Engineer: What surface does this nanobody cover on its target, a metal-sulfur cluster assembly factor from a Betaproteobacteria bacterium?

The target sequence is MIEPIPEHERTGPEWEALRSVIDPELGVNIVDLGLVYGLQRDGDVVRLQVTMTTPACPLTGVIEDDIDAALKALEGVSHVDLEWVWEPPWDPSMMSDSARALLGR

The starting nanobody is QVQLVESGGGLVQPGGSLRLSCAASGFTFSKAPMNWYRQVPGQGLEWVTSINIYGKTYYADSVKGRFTVSRDNPKSTVSLQMNSLKPEDTGVYYCMADTFEGESEYHWGQGTQVTVSS

This is the structural model for those sequences.
Amino acid sequence: MIEPIPEHERTGPEWEALRSVIDPELGVNIVDLGLVYGLQRDGDVVRLQVTMTTPACPLTGVIEDDIDAALKALEGVSHVDLEWVWEPPWDPSMMSDSARALLGR
Amino acid sequence: QVQLVESGGGLVQPGGSLRLSCAASGFTFSKAPMNWYRQVPGQGLEWVTSINIYGKTYYADSVKGRFTVSRDNPKSTVSLQMNSLKPEDTGVYYCMADTFEGESEYHWGQGTQVTVSS
């Protein structure tokens, strides 16, 4: 079960790279939206578990491509293992305080 | 102190063009995604475009193909080229910096007025 993660705990080069990935419907980065449920680095492989605000979102391919490019820009990253996850279902409380204020949530 | 100053707004006829500029200071510009928002009369704040730290651009559907965002990291500026302007593009355009210093902080300029009217 995912918990709201304090913003200061999402640090380091992999998290910084993911903050560059923008949800094109909302205009907010996917980290601030709370869409990244987990992130693990194993040598040259970055593994992450990602969701969307709705399970049937047609943007998964676009966001997947952006995540792949952002993480592979990091030194020593050659492979990105992205898992789409839907449990727990995403909800607005998972957003950062700044993103919630911006989006009126 | 973070400062964002927009310029380049004005009155233009439909089909015309404008180029907005945003001058940034007080933070590490190259490490912040940059954004344009607009306040359209009778509507809330609307996301227009973003450009990330690697130069990847994102556009709202309503402006895609007409607007082009760019950044100049050495000059700490972000620009918005607006072509084929429509009356619906009328609004106050704000530059926003997405900074992270242990927590997310969004910094806003004062805005520049764009009016598209015959």
């Amino acid at each position: 079960m995912i918990e709201p993660i304090p913003e200061h705990e999402r640090t380091g080069p992999e998290w910084e790279a993911l903050r560059s990935v923008i949800d094109p419907e909302l205009g907010v980065n996917i980290v601030d939206l709370g869409l990244v449920y987990g992130l693990q680095r194993d040598g040259d492989v970055v593994r992450l578990q990602v969701t969307m605000t709705t399970p049937a979102c047609p943007l998964t391919g676009v966001i997947e491509d952006d995540i792949d490019a952002a993480l592979k820009a990091l030194e020593g990253v050659s492979h990105v293992d992205l898992e789409w996850v839907w449990e727990p279902p995403w909800d607005p409380s998972m957003m950062s305080d700044s993103a919630r204020a911006l989006l009126g949530r | 102190q973070v400062q964002l100053v927009e310029s380049g707004g004005g009155l233009v006829q439909p089909g015309g063009s404008l180029r907005l500029s945003c001058a940034a200071s007080g933070f590490t510009f190259s490490k912040a995604p940059m954004n344009w928002y607009r306040q359209v009369p009778g509507q809330g704040l609307e996301w227009v475009t973003s450009i990330n730290i690697y130069g990847k651009t994102y556009y709202a559907d309503s402006v895609k193909g007409r607007f082009t965002v760019s950044r100049d990291n050495p000059k700490s500026t972000v620009s918005l080229q607006m072509n084929s302007l429509k009356p619906e593009d009328t609004g106050v355009y704000y530059c926003m910096a997405d900074t992270f210093e242990g927590e997310s902080e969004y910094h806003w300029g004062q805005g520049t007025q764009v009016t598209v009217s015959s």

Analyst: It covers a patch of helices, loops and a short strand. The target offers acidic residues such as Glu7, Asp32 and Asp66, the basic Arg19, and nonpolar spots at Ile22, Pro24 and Leu102. Numbering is sequential along each chain, with no antibody scheme. All structures and binding effects here are computed, not measured. Each mutant is compared with the baseline, the best design so far.

Engineer: Every mutation is in the binder. What does glutamate 103 to alanine do in CDR3?

Analyst: Glu103 rests against the target's Glu7, like charge beside like. The mutation is predicted to be neutral, so the baseline stays. Alanine only grazes Glu7, and any relief from repulsion may be offset by lost packing.

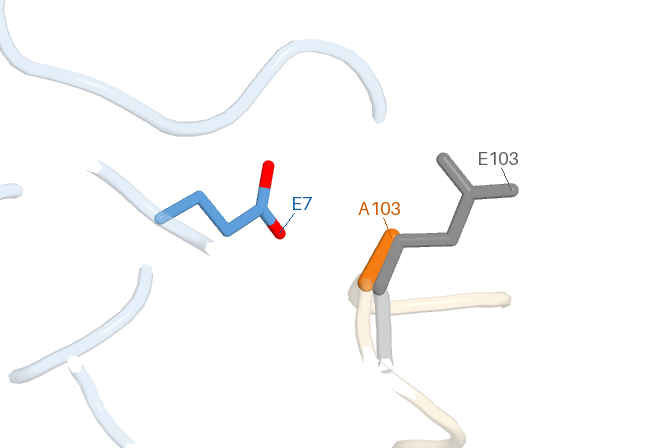
Glutamate 103 to alanine beside Glu7, with the old side chain gray, the new one orange and target residues blue. The close-ups each come from a single predicted structure, whose polar contacts are dashed; the discussion ignores those that don't recur across predictions.

Engineer: And glutamate 105 to glycine, in the same loop?

Analyst: Glu105 just brushes the target's Ser98. Predicted affinity falls sharply, and the mutant has no reliable bound arrangement. So faint a contact doesn't explain that, though glycine may make the loop too flexible.

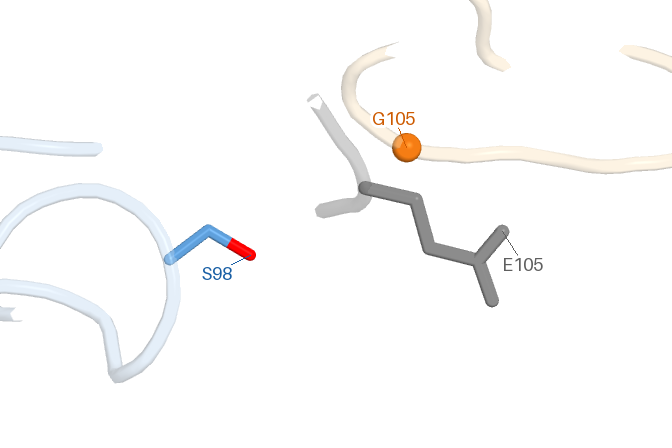
Glutamate 105 to glycine, with the target's Ser98.

Engineer: What about glutamate 103 to arginine?

Analyst: This reverses the charge lying against the target's Glu7. It is predicted to be beneficial and becomes the baseline. Arg103 hardly contacts Glu7 and forms no salt bridge. Since simply removing the charge with alanine is neutral, I infer a longer-range attraction to this acidic region.

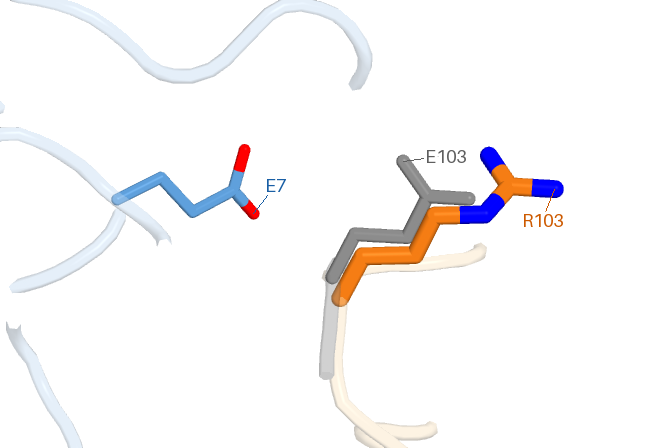
Glutamate 103 to arginine, with the target's Glu7.

Engineer: From there, arginine 103 to asparagine?

Analyst: Arg103 sits at the fringe of the target's Glu7. Predicted affinity falls, and arginine stays. Asparagine makes equally faint contact, so the missing positive charge is a plausible cause.

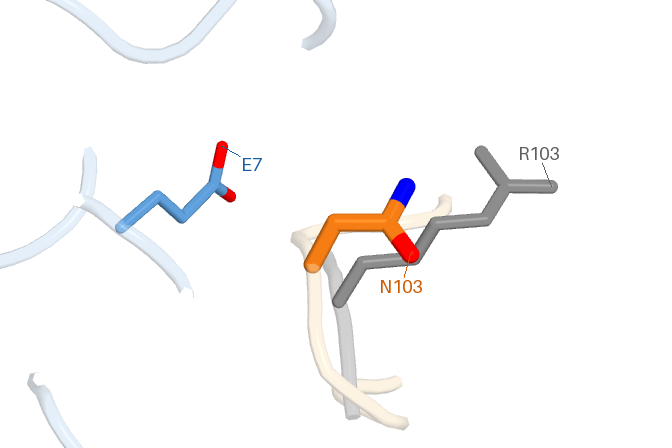
Arginine 103 to asparagine, with the target's Glu7.

Engineer: How does phenylalanine 100 to isoleucine fare?

Analyst: This CDR3 ring lies against the target's Arg19. The mutation is predicted to be strongly deleterious, with no dependable docking. A flat aromatic face suits arginine's flat, charged end, and branched isoleucine probably cannot stand in for it.

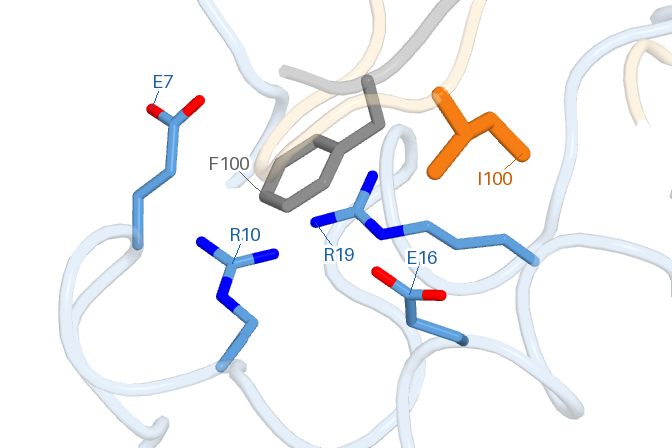
Phenylalanine 100 to isoleucine, with the target's Glu7, Arg10, Glu16 and Arg19.

Engineer: In CDR2, what about asparagine 52 to aspartate with tyrosine 54 to arginine?

Analyst: Both original residues lean on the target's Ser20, and Asn52 hydrogen bonds to its backbone. Predicted affinity falls steeply, and the placement of the binder becomes uncertain. Aspartate lacks asparagine's hydrogen bond donor and arginine removes a ring, so either could be responsible.

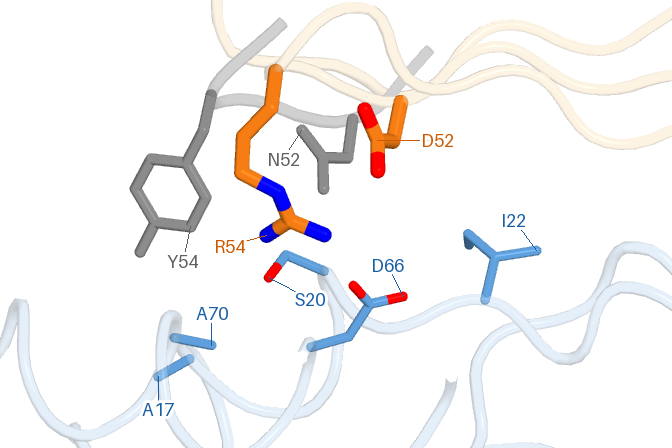
Asparagine 52 to aspartate and tyrosine 54 to arginine, with the target's Ala17, Ser20, Ile22 and Asp66.

Engineer: And tyrosine 59 to valine with phenylalanine 100 to tyrosine?

Analyst: Tyr59, in CDR2, has no persistent target contact, while Phe100 rests on the target's Arg19. Predicted affinity rises, and both mutations enter the baseline. Val59 stays off the interface. Tyr100 packs against Thr11 and Arg19 and hydrogen bonds to the target backbone at Glu7 and Arg10. Those bonds look useful, but a paired change cannot assign the credit.

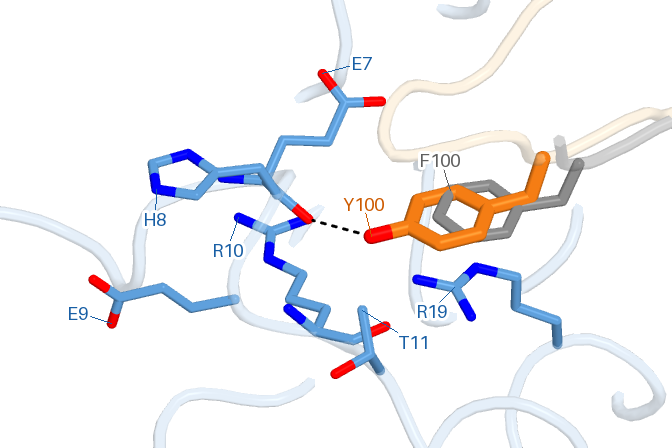
Phenylalanine 100 to tyrosine, with the target's Glu7, Arg10, Thr11 and Arg19.

Engineer: What happens with serine 104 to glycine?

Analyst: Ser104, in CDR3, bonds through its backbone to the target's Glu7 and Ser98, and through its hydroxyl to Asp32. The predicted effect is heavily deleterious. Glycine keeps only the Ser98 bond, and the binder's Tyr100 loses its bond to Glu7, although new contacts appear elsewhere. The serine probably anchors the loop for its neighbors too.

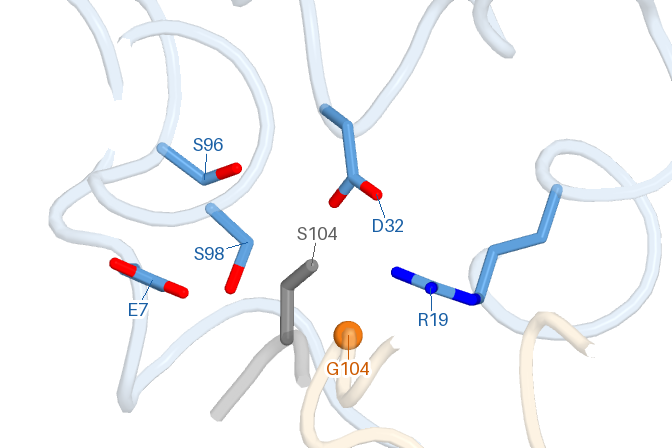
Serine 104 to glycine, with the target's Glu7, Asp32 and Ser98.

Engineer: Suppose arginine 103 to histidine comes with tyrosine 106 to lysine?

Analyst: Arg103 skims the target's Glu7 and Asp97. Tyr106, also in CDR3, hydrogen bonds to Asp32 and covers Ser98, Ala99 and Leu102. Predicted affinity falls a long way, so neither is kept. His103 makes no lasting contact. Lys106 forms a salt bridge with Asp32 but leaves Ala99, and the binder's Tyr100 loses some contacts. The salt bridge apparently cannot offset the combined losses, whichever mutation causes them.

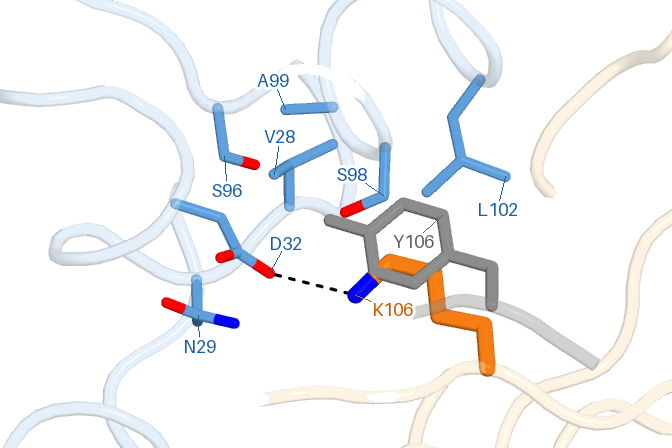
Tyrosine 106 to lysine, with the target's Asp32, Ser98, Ala99 and Leu102.

Engineer: Over in CDR1, proline 33 to isoleucine?

Analyst: Pro33 makes only glancing contact with the target's Arg19. This mutant is predicted to be beneficial and takes over as the baseline. Ile33 packs against the target's Ile22, and the binder's Lys31 gains a salt bridge with Glu16. The nonpolar pairing likely helps, and removing proline may let the loop settle differently.

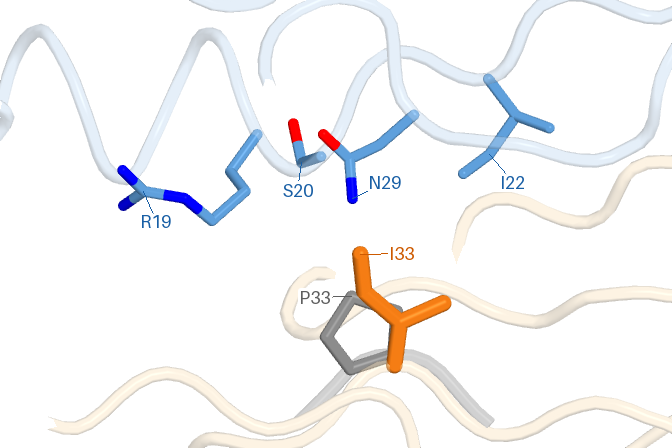
Proline 33 to isoleucine, with the target's Arg19, Ser20 and Ile22.

Engineer: What about serine 50 to asparagine plus tyrosine 100 to glycine?

Analyst: Ser50, in CDR2, lightly meets the target's Ile22 and Gly27. Tyr100 bonds to the Glu7 and Arg10 backbone and lies on Thr11 and Arg19. Together they are predicted to be severely deleterious. Asn50 packs on Ile22 and bonds to the Gly27 backbone, but Gly100 scarcely reaches Glu16 and Arg19, and the binder's Lys31 loses its salt bridge. I suspect the missing ring, though Asn50's own effect is unknown.

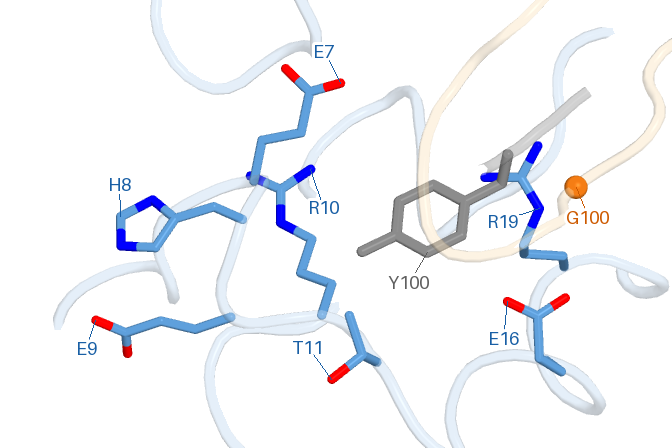
Tyrosine 100 to glycine, with the target's Glu7, Arg10, Thr11, Glu16 and Arg19.

Engineer: And tyrosine 54 to tryptophan with lysine 56 to arginine?

Analyst: In CDR2, Tyr54 sits on the target's Ala17 and Ser20, and Lys56 forms a salt bridge with Asp66. Predicted affinity falls, leaving the baseline unchanged. Both replacements preserve those contacts, with Trp54 also reaching Ala70 and Arg56 packing on Asp66. However, the binder's Lys31 and Ile53 lose the target's Glu16, and its Tyr58 loses a bond to the Ser20 backbone. The added bulk may displace these neighbors.

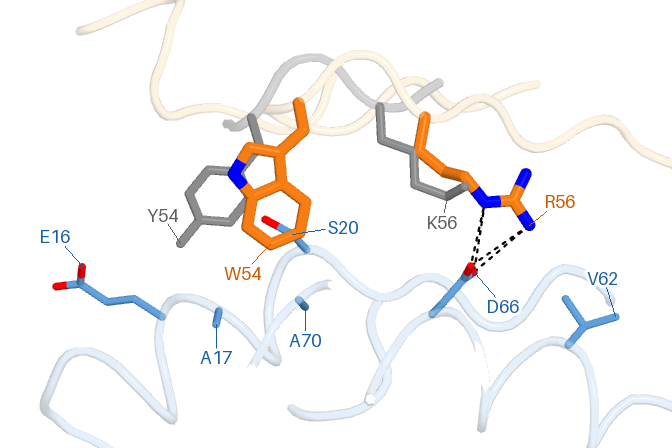
Tyrosine 54 to tryptophan and lysine 56 to arginine, with the target's Ala17, Ser20, Asp66 and Ala70.

Engineer: What does tyrosine 100 to phenylalanine do on this baseline?

Analyst: It removes the hydroxyl that bonds to the target backbone at Glu7 and Arg10. Predicted affinity is essentially unchanged, and tyrosine stays. Phe100 packs against Glu7, Thr11 and Arg19, so the ring seems to matter more than the hydrogen bonds. That also cautions against crediting the hydroxyl for the earlier gain alongside Val59.

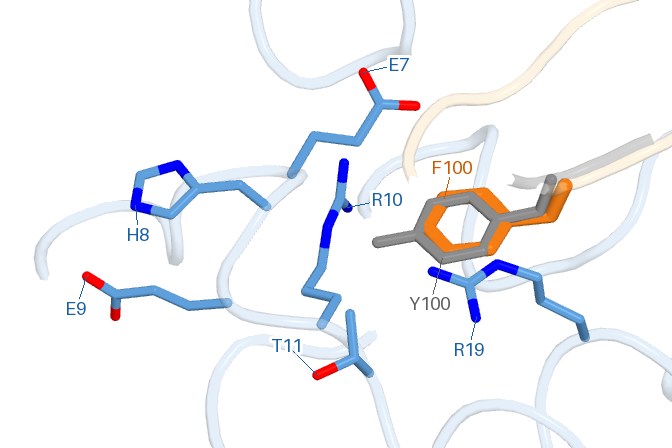
Tyrosine 100 to phenylalanine, with the target's Glu7, Arg10, Thr11 and Arg19.

Engineer: How about tyrosine 106 to serine?

Analyst: Tyr106 links the target's Asp32 with the patch at Ser98, Ala99 and Leu102. A large fall in affinity is predicted. Serine merely grazes Ser98. The binder's Asp98 also loses its bond to the target's Asn29, and Ser104 its backbone bond to Ser98. A hydroxyl is apparently of little use without the ring's reach and packing.

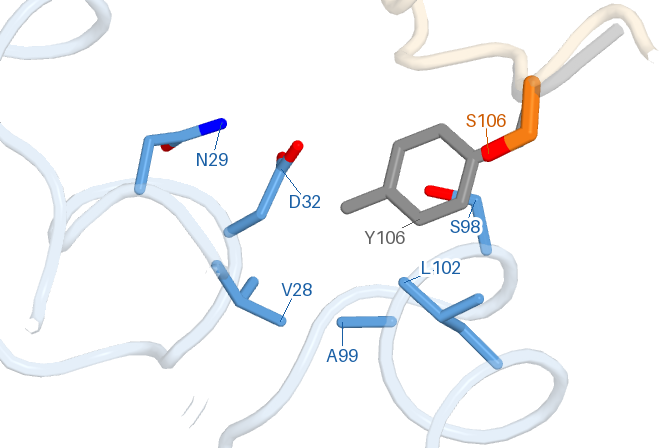
Tyrosine 106 to serine, with the target's Asp32, Ser98, Ala99 and Leu102.

Engineer: And arginine 103 to tryptophan?

Analyst: Arg103 has only marginal contact with the target's Glu7. The swap is predicted to be strongly deleterious. Tryptophan contacts Glu7 no better, while the binder's Lys31 and Ile53 lose Glu16 and its Tyr58 loses the Ser20 bond. Local contacts don't explain so large a drop, but lost charge and added bulk may together shift the binder.

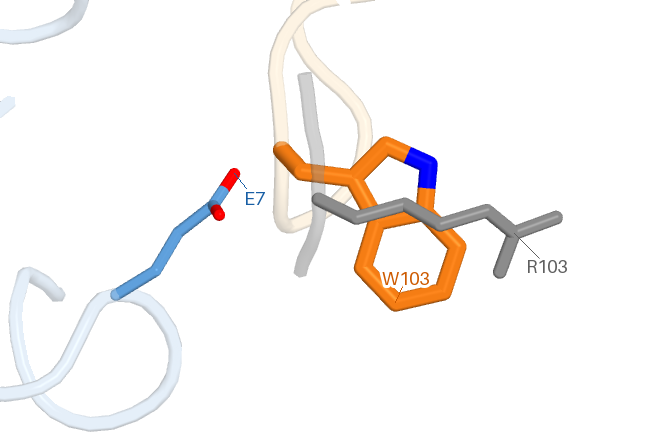
Arginine 103 to tryptophan, with the target's Glu7.

Engineer: What about tyrosine 100 to arginine?

Analyst: Tyr100 spans the target's Thr11 and Arg19 and bonds to the backbone at Glu7 and Arg10. Predicted affinity falls sharply. Arg100 bonds to the Glu16 backbone instead and still lies against Arg19, putting positive charges together. The binder's Lys31 and Ile53 lose Glu16, and Ser104 loses its bond to Glu7. Again, this spot seems to need an aromatic ring.

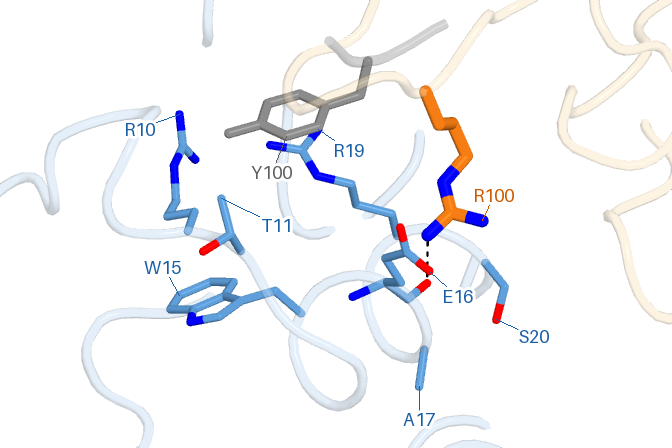
Tyrosine 100 to arginine, with the target's Arg10, Thr11, Glu16 and Arg19.

Engineer: Which design comes out best overall?

Analyst: The one carrying proline 33 to isoleucine, tyrosine 59 to valine, phenylalanine 100 to tyrosine and glutamate 103 to arginine. Its predicted affinity is far above the start's, and its interface is modelled with confidence.

Its sequence is QVQLVESGGGLVQPGGSLRLSCAASGFTFSKAIMNWYRQVPGQGLEWVTSINIYGKTYVADSVKGRFTVSRDNPKSTVSLQMNSLKPEDTGVYYCMADTYEGRSEYHWGQGTQVTVSS

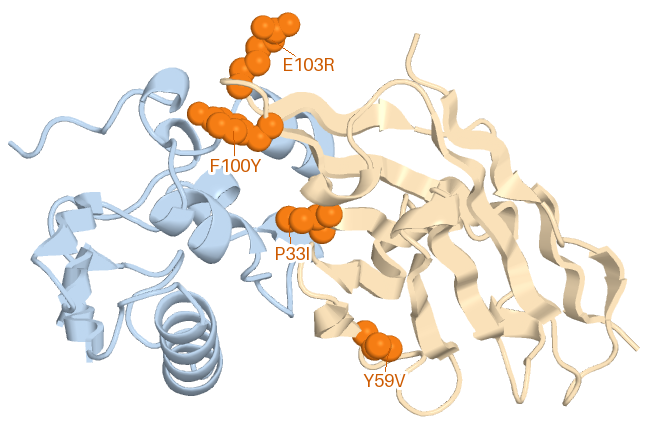
The whole final complex, with the target pale blue, the binder pale orange and side chains that differ from the start as orange spheres.

Engineer: So what does this target want from a binder?

Analyst: In CDR3, the predictions favor tyrosine or phenylalanine at 100 against the target's Arg19, serine at 104 bonding to Asp32, and tyrosine at 106 reaching from Asp32 to Leu102. They prefer arginine at 103, near acidic Glu7, and in CDR1 isoleucine at 33 against Ile22.

In CDR2 they support keeping Asn52 and Tyr54 on the target's Ser20 and Lys56 at Asp66, though the evidence comes only from paired mutations. The binder's Tyr58 on Ile22, Trp47 on Pro24, and Tyr37 and Trp108 on Leu102 complete the modelled interface but are never varied.

The predictions argue against glycine at 104 or 105, losing the rings at 100 or 106, tryptophan at 103, and enlarging 54 and 56 together. A new hydrogen bond or salt bridge is no guarantee of a predicted gain, especially when neighboring contacts give way.